Designing a minibinder against an NADPH-dependent FMN reductase

A phenylalanine at the end of a helix marks this site on an NADPH-dependent FMN reductase from Gammaproteobacteria. The same helix carries small hydrophobic side chains and several acidic ones, and the target's amino terminus lies nearby. The binder is a 63-residue miniprotein with two helices. Every structure and every effect on binding described here is computed by a predictive model rather than measured.

Target sequence: MRNVFTLYSSARKNGNTFEMTQAFSNIVPSEVCYLDDLDVREYDYQHTNQHDDFEMLIDKMLAADIIIFASPVYWYSMTPAFKRFFDRFTDLTELIHLKAKGKALRKKSFYLFLTSVHDQPPKAFVNVVKDTFNYFKWQYAGLEHVKCESGFDHDKACEQLELMAVGLFSTSTEASLQTVLGEQSRSLSKFK

Starting binder: MSILEELEIILDMLISLMLMLIEKQKKSKNEKERERIKEIKKIVFKAIIEVDEMMIEEAEKNQ

Each mutant is made from the best design so far, called the parent, and is compared with it. Mutations are always in the binder.

1. Could D12Y+E23R+E53R raise the binder's affinity for the target? No, binding is predicted to weaken. On the first helix, Y12 finds a new contact with the target's L177, while R23 loses the glutamate's faint touch on Q184. On the second, R53 still lies against the target's M1 but gives up a hydrogen bond to its backbone, and the binder's D52 stops packing against the target's R2. Placing one arginine near another may be unfavorable, though the three mutations cannot be judged separately. The starting design remains the parent.

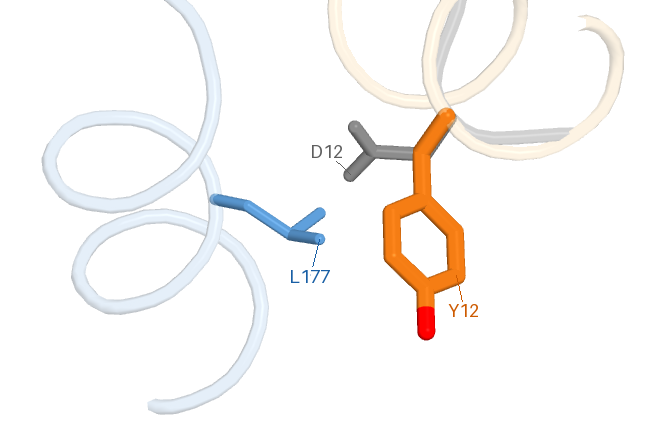
D12Y is shown near the target's L177, with the old side chain in gray, the new one in orange and target residues in blue. Here and below, any dashes link polar atoms that lie close in one sampled model; the text counts only contacts that most of the models share.

2. After L19Y, how well does the binder bind? Probably less well than before, by prediction. L19, on the first helix, rests on the target's V166 and V180. The tyrosine keeps V166 and trades V180 for L163, and the pose shifts. The binder's M18 and K41 stop packing against the target's E162, and E53 loses its hydrogen bond to the target's M1. The larger, stiffer ring seems to fit only by moving the binder, so leucine stays.

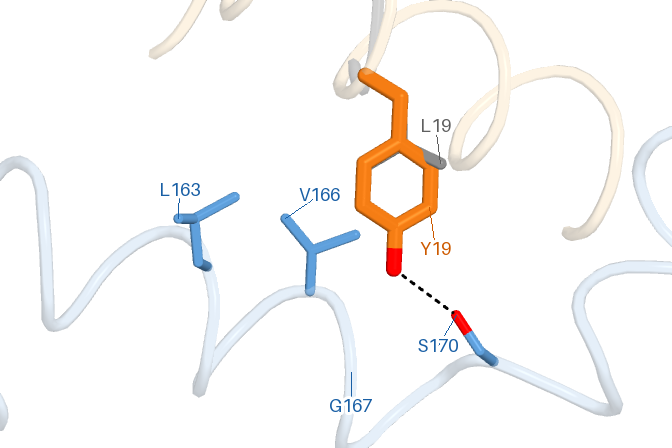
L19Y is shown with the target's L163, V166, G167 and S170.

3. What does F45M do to binding? It is predicted to enhance it. F45, on the second helix, sits in a hydrophobic patch formed by the target's I27, V28, A165, V166 and F169. Methionine keeps I27, A165 and F169 and lets go of the two valines. Since it touches less, the gain may come from fit: a slender, flexible side chain can adapt where a rigid ring cannot. This mutant becomes the parent.

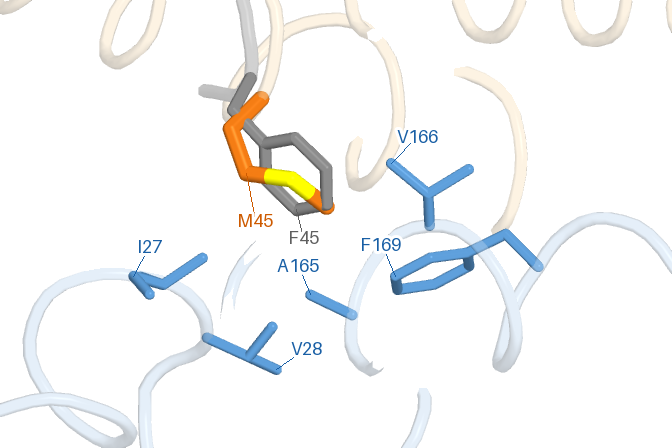
F45M is shown among the target's I27, V28, A165, V166 and F169.

4. True or false: with K61A, the binder no longer binds as well as the parent? False; it is predicted to bind about as well. Position 61 lies near the end of the second helix, and neither lysine nor alanine makes a lasting contact with the target. The parent keeps K61.

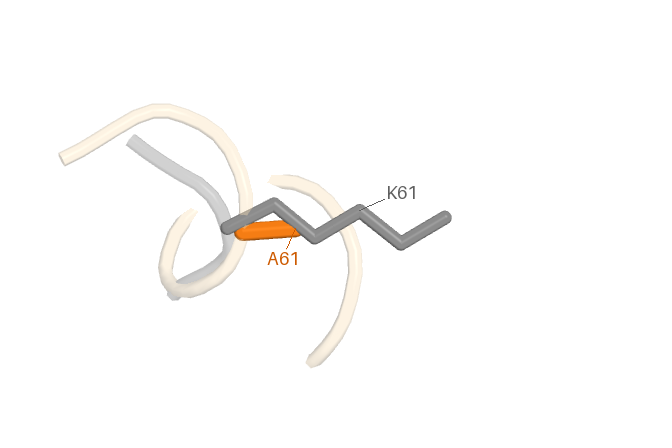
K61A is shown with no target residue close enough to draw.

5. If we introduce L11I+I15V+L19I, should we expect an improvement? No, expect a decline in predicted binding. All three lie along the first helix. I11 only grazes the target's F169 and T171, much as leucine grazed F169. V15 keeps V166 and F169 but loses S170, and I19 adds L181 to its contact with V166. The binder's E8 and D12 pick up the target's T171, the latter through hydrogen bonds, while D52 stops packing against the target's R2. The new contacts evidently do not compensate, perhaps because beta-branched side chains suit a helix less well than leucine does. The set is dropped.

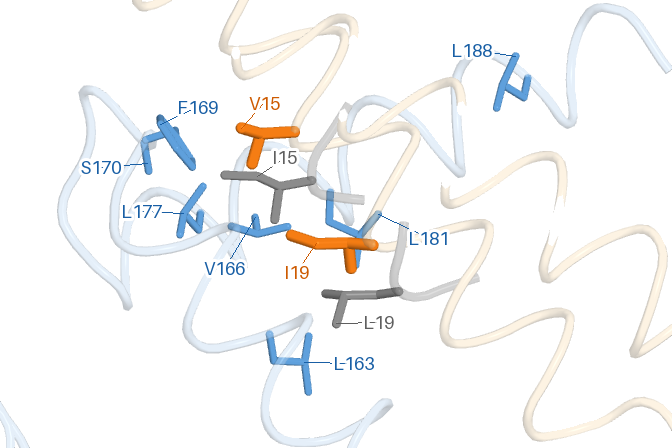
I15V and L19I are shown near the target's L163, V166, F169, S170 and L181.

6. Could M18A+E53K strengthen binding? No, the prediction is weaker binding. M18, on the first helix, lies across the target's E162 and V166, whereas alanine only brushes V166. K53 still touches the target's M1. The pose shifts, and the binder's I56 takes over from D52 in packing against the target's R2. A gap left by the methionine is a plausible cause, but the charge reversal may contribute. The parent is unchanged.

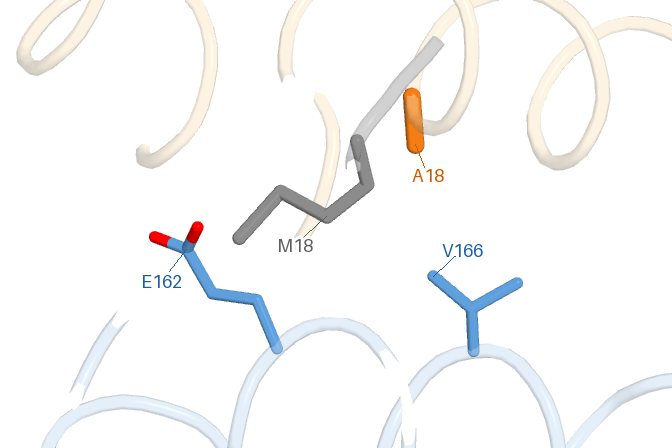
M18A is shown beside the target's E162 and V166.

7. How well does the binder bind after L11F+L19A+E53L? Far less well, according to the prediction. In the parent, L11 grazes the target's F169, L19 rests on V166 and E53 lies against M1. The model cannot place the mutant with confidence, so there are no new contacts to compare. Alanine removes most of a hydrophobic side chain at position 19, which could matter, but the cause is unresolved. None of the three is kept.

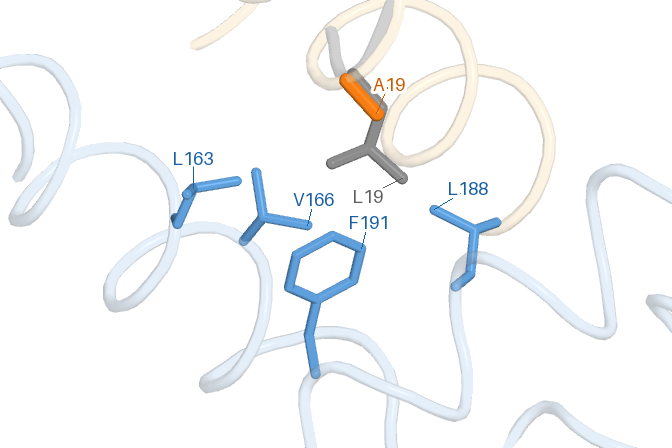
L19A is shown with the mutant laid onto the parent's pose, near the target's L163, V166, L188 and F191.

8. What is the consequence of I15V+M18I+E53V for binding? A large predicted reduction. I15 spans the target's V166, F169 and S170, but valine reaches only F169. I18 keeps V166 and loses E162, while V53 still touches the target's M1. The binder's K26 also stops packing against the target's E159. Shorter side chains at 15 and 18 appear to loosen the first helix's hold, although no single mutation can be blamed. The parent stands.

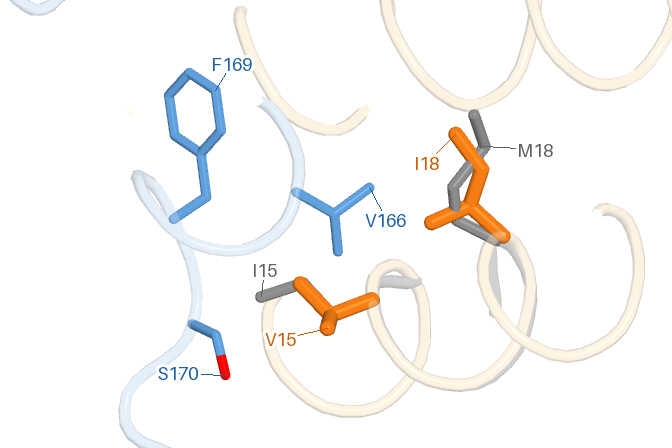
I15V and M18I are shown with the target's V166, F169 and S170.

9. True or false: with I15F+M45F, the binder falls short of the parent? True, it is predicted to bind far less well. Both positions border the target's F169 in the parent, with I15 also on V166 and S170, and M45 on I27 and A165. With two phenylalanines, no reliable pose emerges. The starting design accommodated F45, so suspicion falls on F15 or on crowding between the rings, but neither idea is tested alone. I15 and M45 stay.

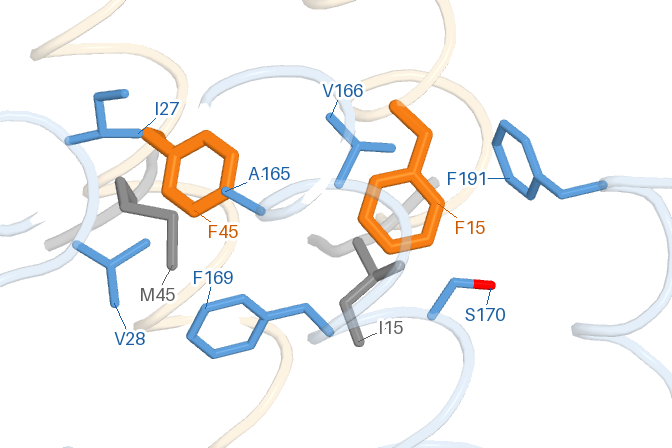
M45F and I15F are shown with the target's I27, V28, A165, V166, F169 and S170.

10. Should we expect M13A+K26R+A59K to improve the binder? Yes, stronger binding is expected. Positions 13 and 59 have no stable contact with the target before or after. At position 26 on the first helix, lysine merely lies against the target's E159, whereas arginine forms a salt bridge with it. Arginine's long reach and broad charged group suit a carboxylate, making this the likeliest explanation, though the other mutations may help indirectly. All three pass into the new parent.

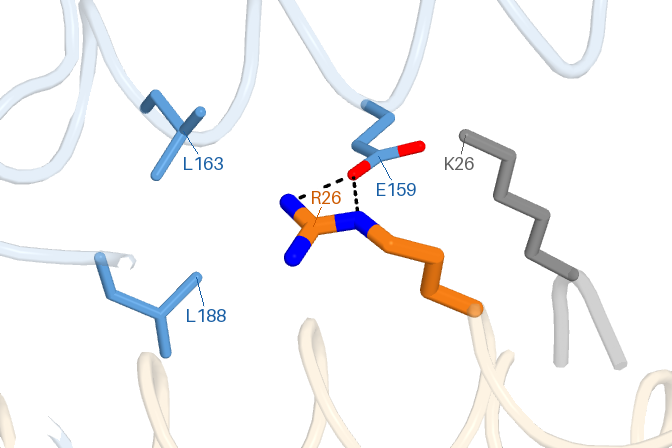
K26R is shown with the target's E159, L163 and L188.

11. Could I56S boost affinity? No, predicted binding stays about level. In this parent, I56 on the second helix only skims the target's M1 and R2, and serine still skims M1. Little seems to depend on a large hydrophobic side chain at this edge of the interface. The parent retains I56.

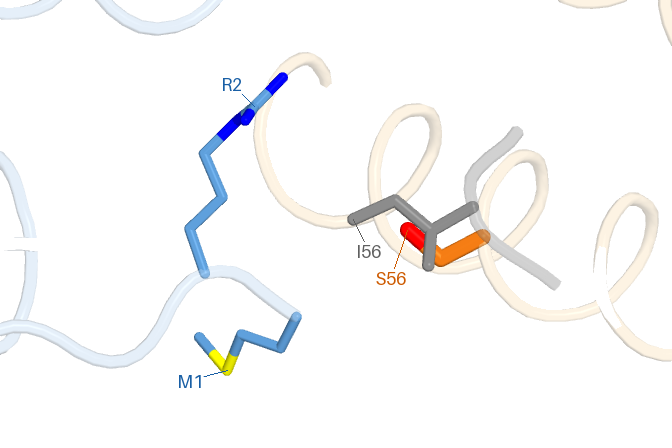
I56S is shown near the target's M1 and R2.

12. With E23K+Q25H, how well does the binder bind? Probably better than before, the model predicts. Neither position on the first helix holds a steady contact with the target, before or after. The visible change is on the second helix, where the binder's R34 gains a salt bridge with the target's D155. A more positive binder may suit this acidic stretch, but the contacts do not show how either mutation produces the gain. Both are carried forward in the new parent.

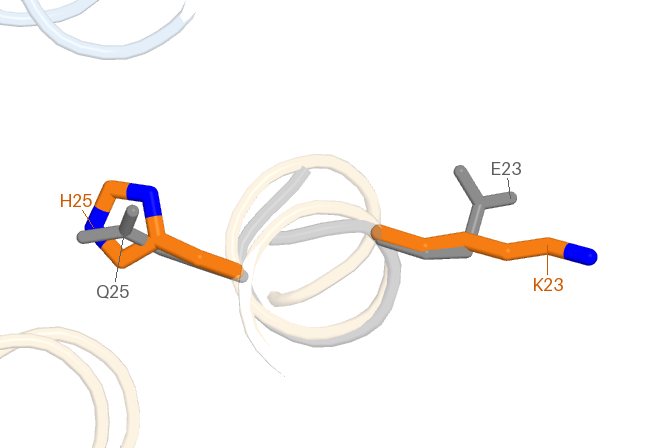
E23K and Q25H are shown with no target residue near enough to draw.

13. What does A13G+I15M+I56A mean for binding? Reduced binding is predicted. M15 keeps isoleucine's contacts with the target's F169 and S170 and adds V166. A56 loses touch with the target's M1, and position 13 still makes no lasting contact. Since serine was tolerated at 56, the cost may lie in glycine destabilizing the first helix or in a poorer fit of methionine. The mutant is set aside.

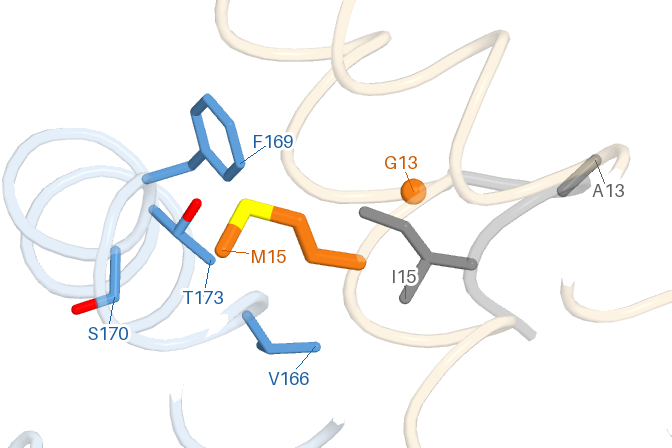
I15M and A13G are shown with the target's V166, F169, S170 and T173.

14. True or false: I49Y+D52W leaves the binder weaker than the parent? True, its predicted binding is weaker. Both positions on the second helix still contact the target's F169, but tryptophan loses the aspartate's packing and salt bridge with R2. The pose shifts: the binder's L19 gains the target's L181, while M45 loses A165 and I56 loses M1. The missing charge pair and the added bulk are both plausible causes. Neither mutation is kept.

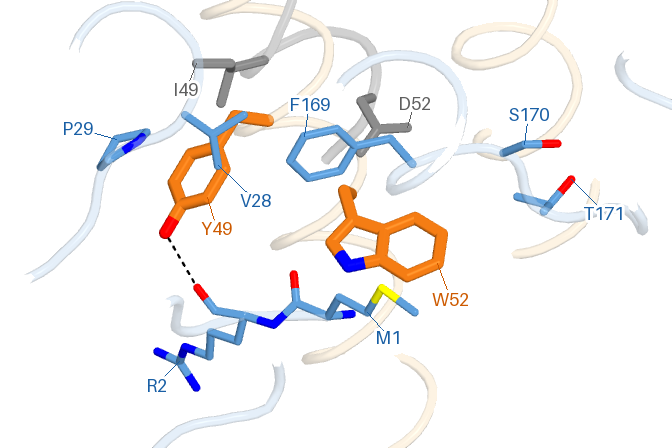
I49Y and D52W are shown near the target's M1, R2, V28, P29 and F169.

15. If we introduce I22H, should the binder improve? No, expect a steep fall in predicted binding. I22, on the first helix, fits against the target's L163 and the side chains of E159 and E162. Histidine loses E162, and the surrounding salt bridges rearrange. The binder's R26 leaves the target's E159, R34 moves from D155 to E159, and K38 takes up D155. I15 also gains the target's V166. Despite the acids nearby, position 22 seems to need an aliphatic side chain more than a flat, polar ring. Isoleucine stays.

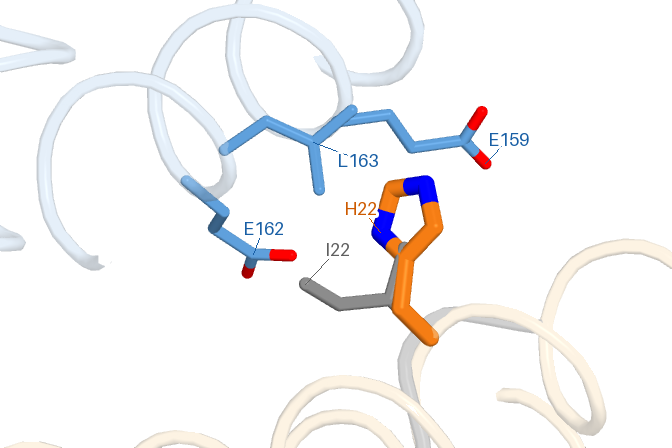
I22H is shown with the target's E159, E162 and L163.

16. Could L11W tighten binding? No, it is predicted to loosen it. L11 only brushes the target's F169 and T171, while tryptophan packs against F169 and S170. However, the binder's I15 trades F169 for V166 and I56 loses the target's M1, even as L19 gains L181. The large ring appears to win its contact at the expense of I15. The parent keeps L11.

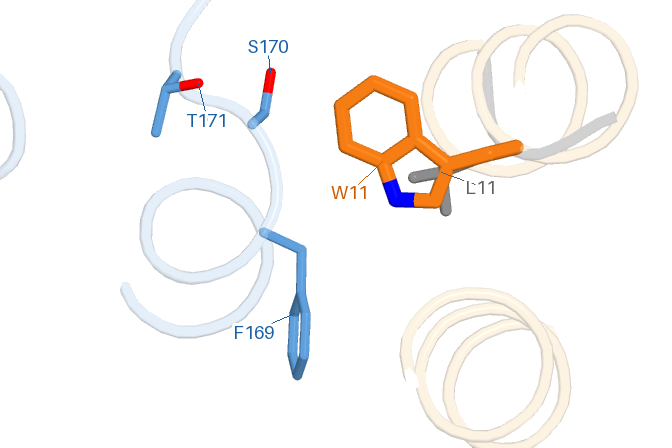
L11W is shown beside the target's F169, S170 and T171.

The best design is mutant 12, which carries M13A+E23K+Q25H+K26R+F45M+A59K. It is predicted to bind far better than the starting design, with a confidently modelled interface.

Final binder: MSILEELEIILDALISLMLMLIKKHRKSKNEKERERIKEIKKIVMKAIIEVDEMMIEEKEKNQ

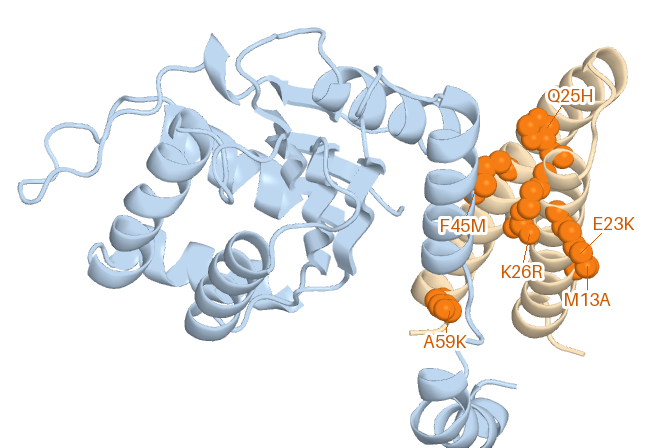
The final complex shows the target in pale blue and the binder in pale orange, with side chains that differ from the start as orange spheres.

The predictions favor a hydrophobic center of moderately sized side chains. The binder's I15, M45, I48 and I49 surround the target's F169, M18 and L19 cover V166, and I22 lies on L163 between E159 and E162. Single mutations support methionine over phenylalanine at 45, leucine over tyrosine at 19 and, most strongly, isoleucine over histidine at 22. The case for I15, M18 and I49 rests on combined mutations, and I48 is untested.

Around that center, the predictions favor complementary charges: the binder's R26, R34 and K41 pair with the target's E159, D155 and E162, and D52 pairs with R2. Positions 56 and 61 appear tolerant. The changes to avoid are large rings at 11, 15 or 19, shortened side chains on the first helix's contact face, and loss of the acid at 52, though several of these appear only in combination. A new contact is not in itself a predicted gain, especially when it displaces an existing one.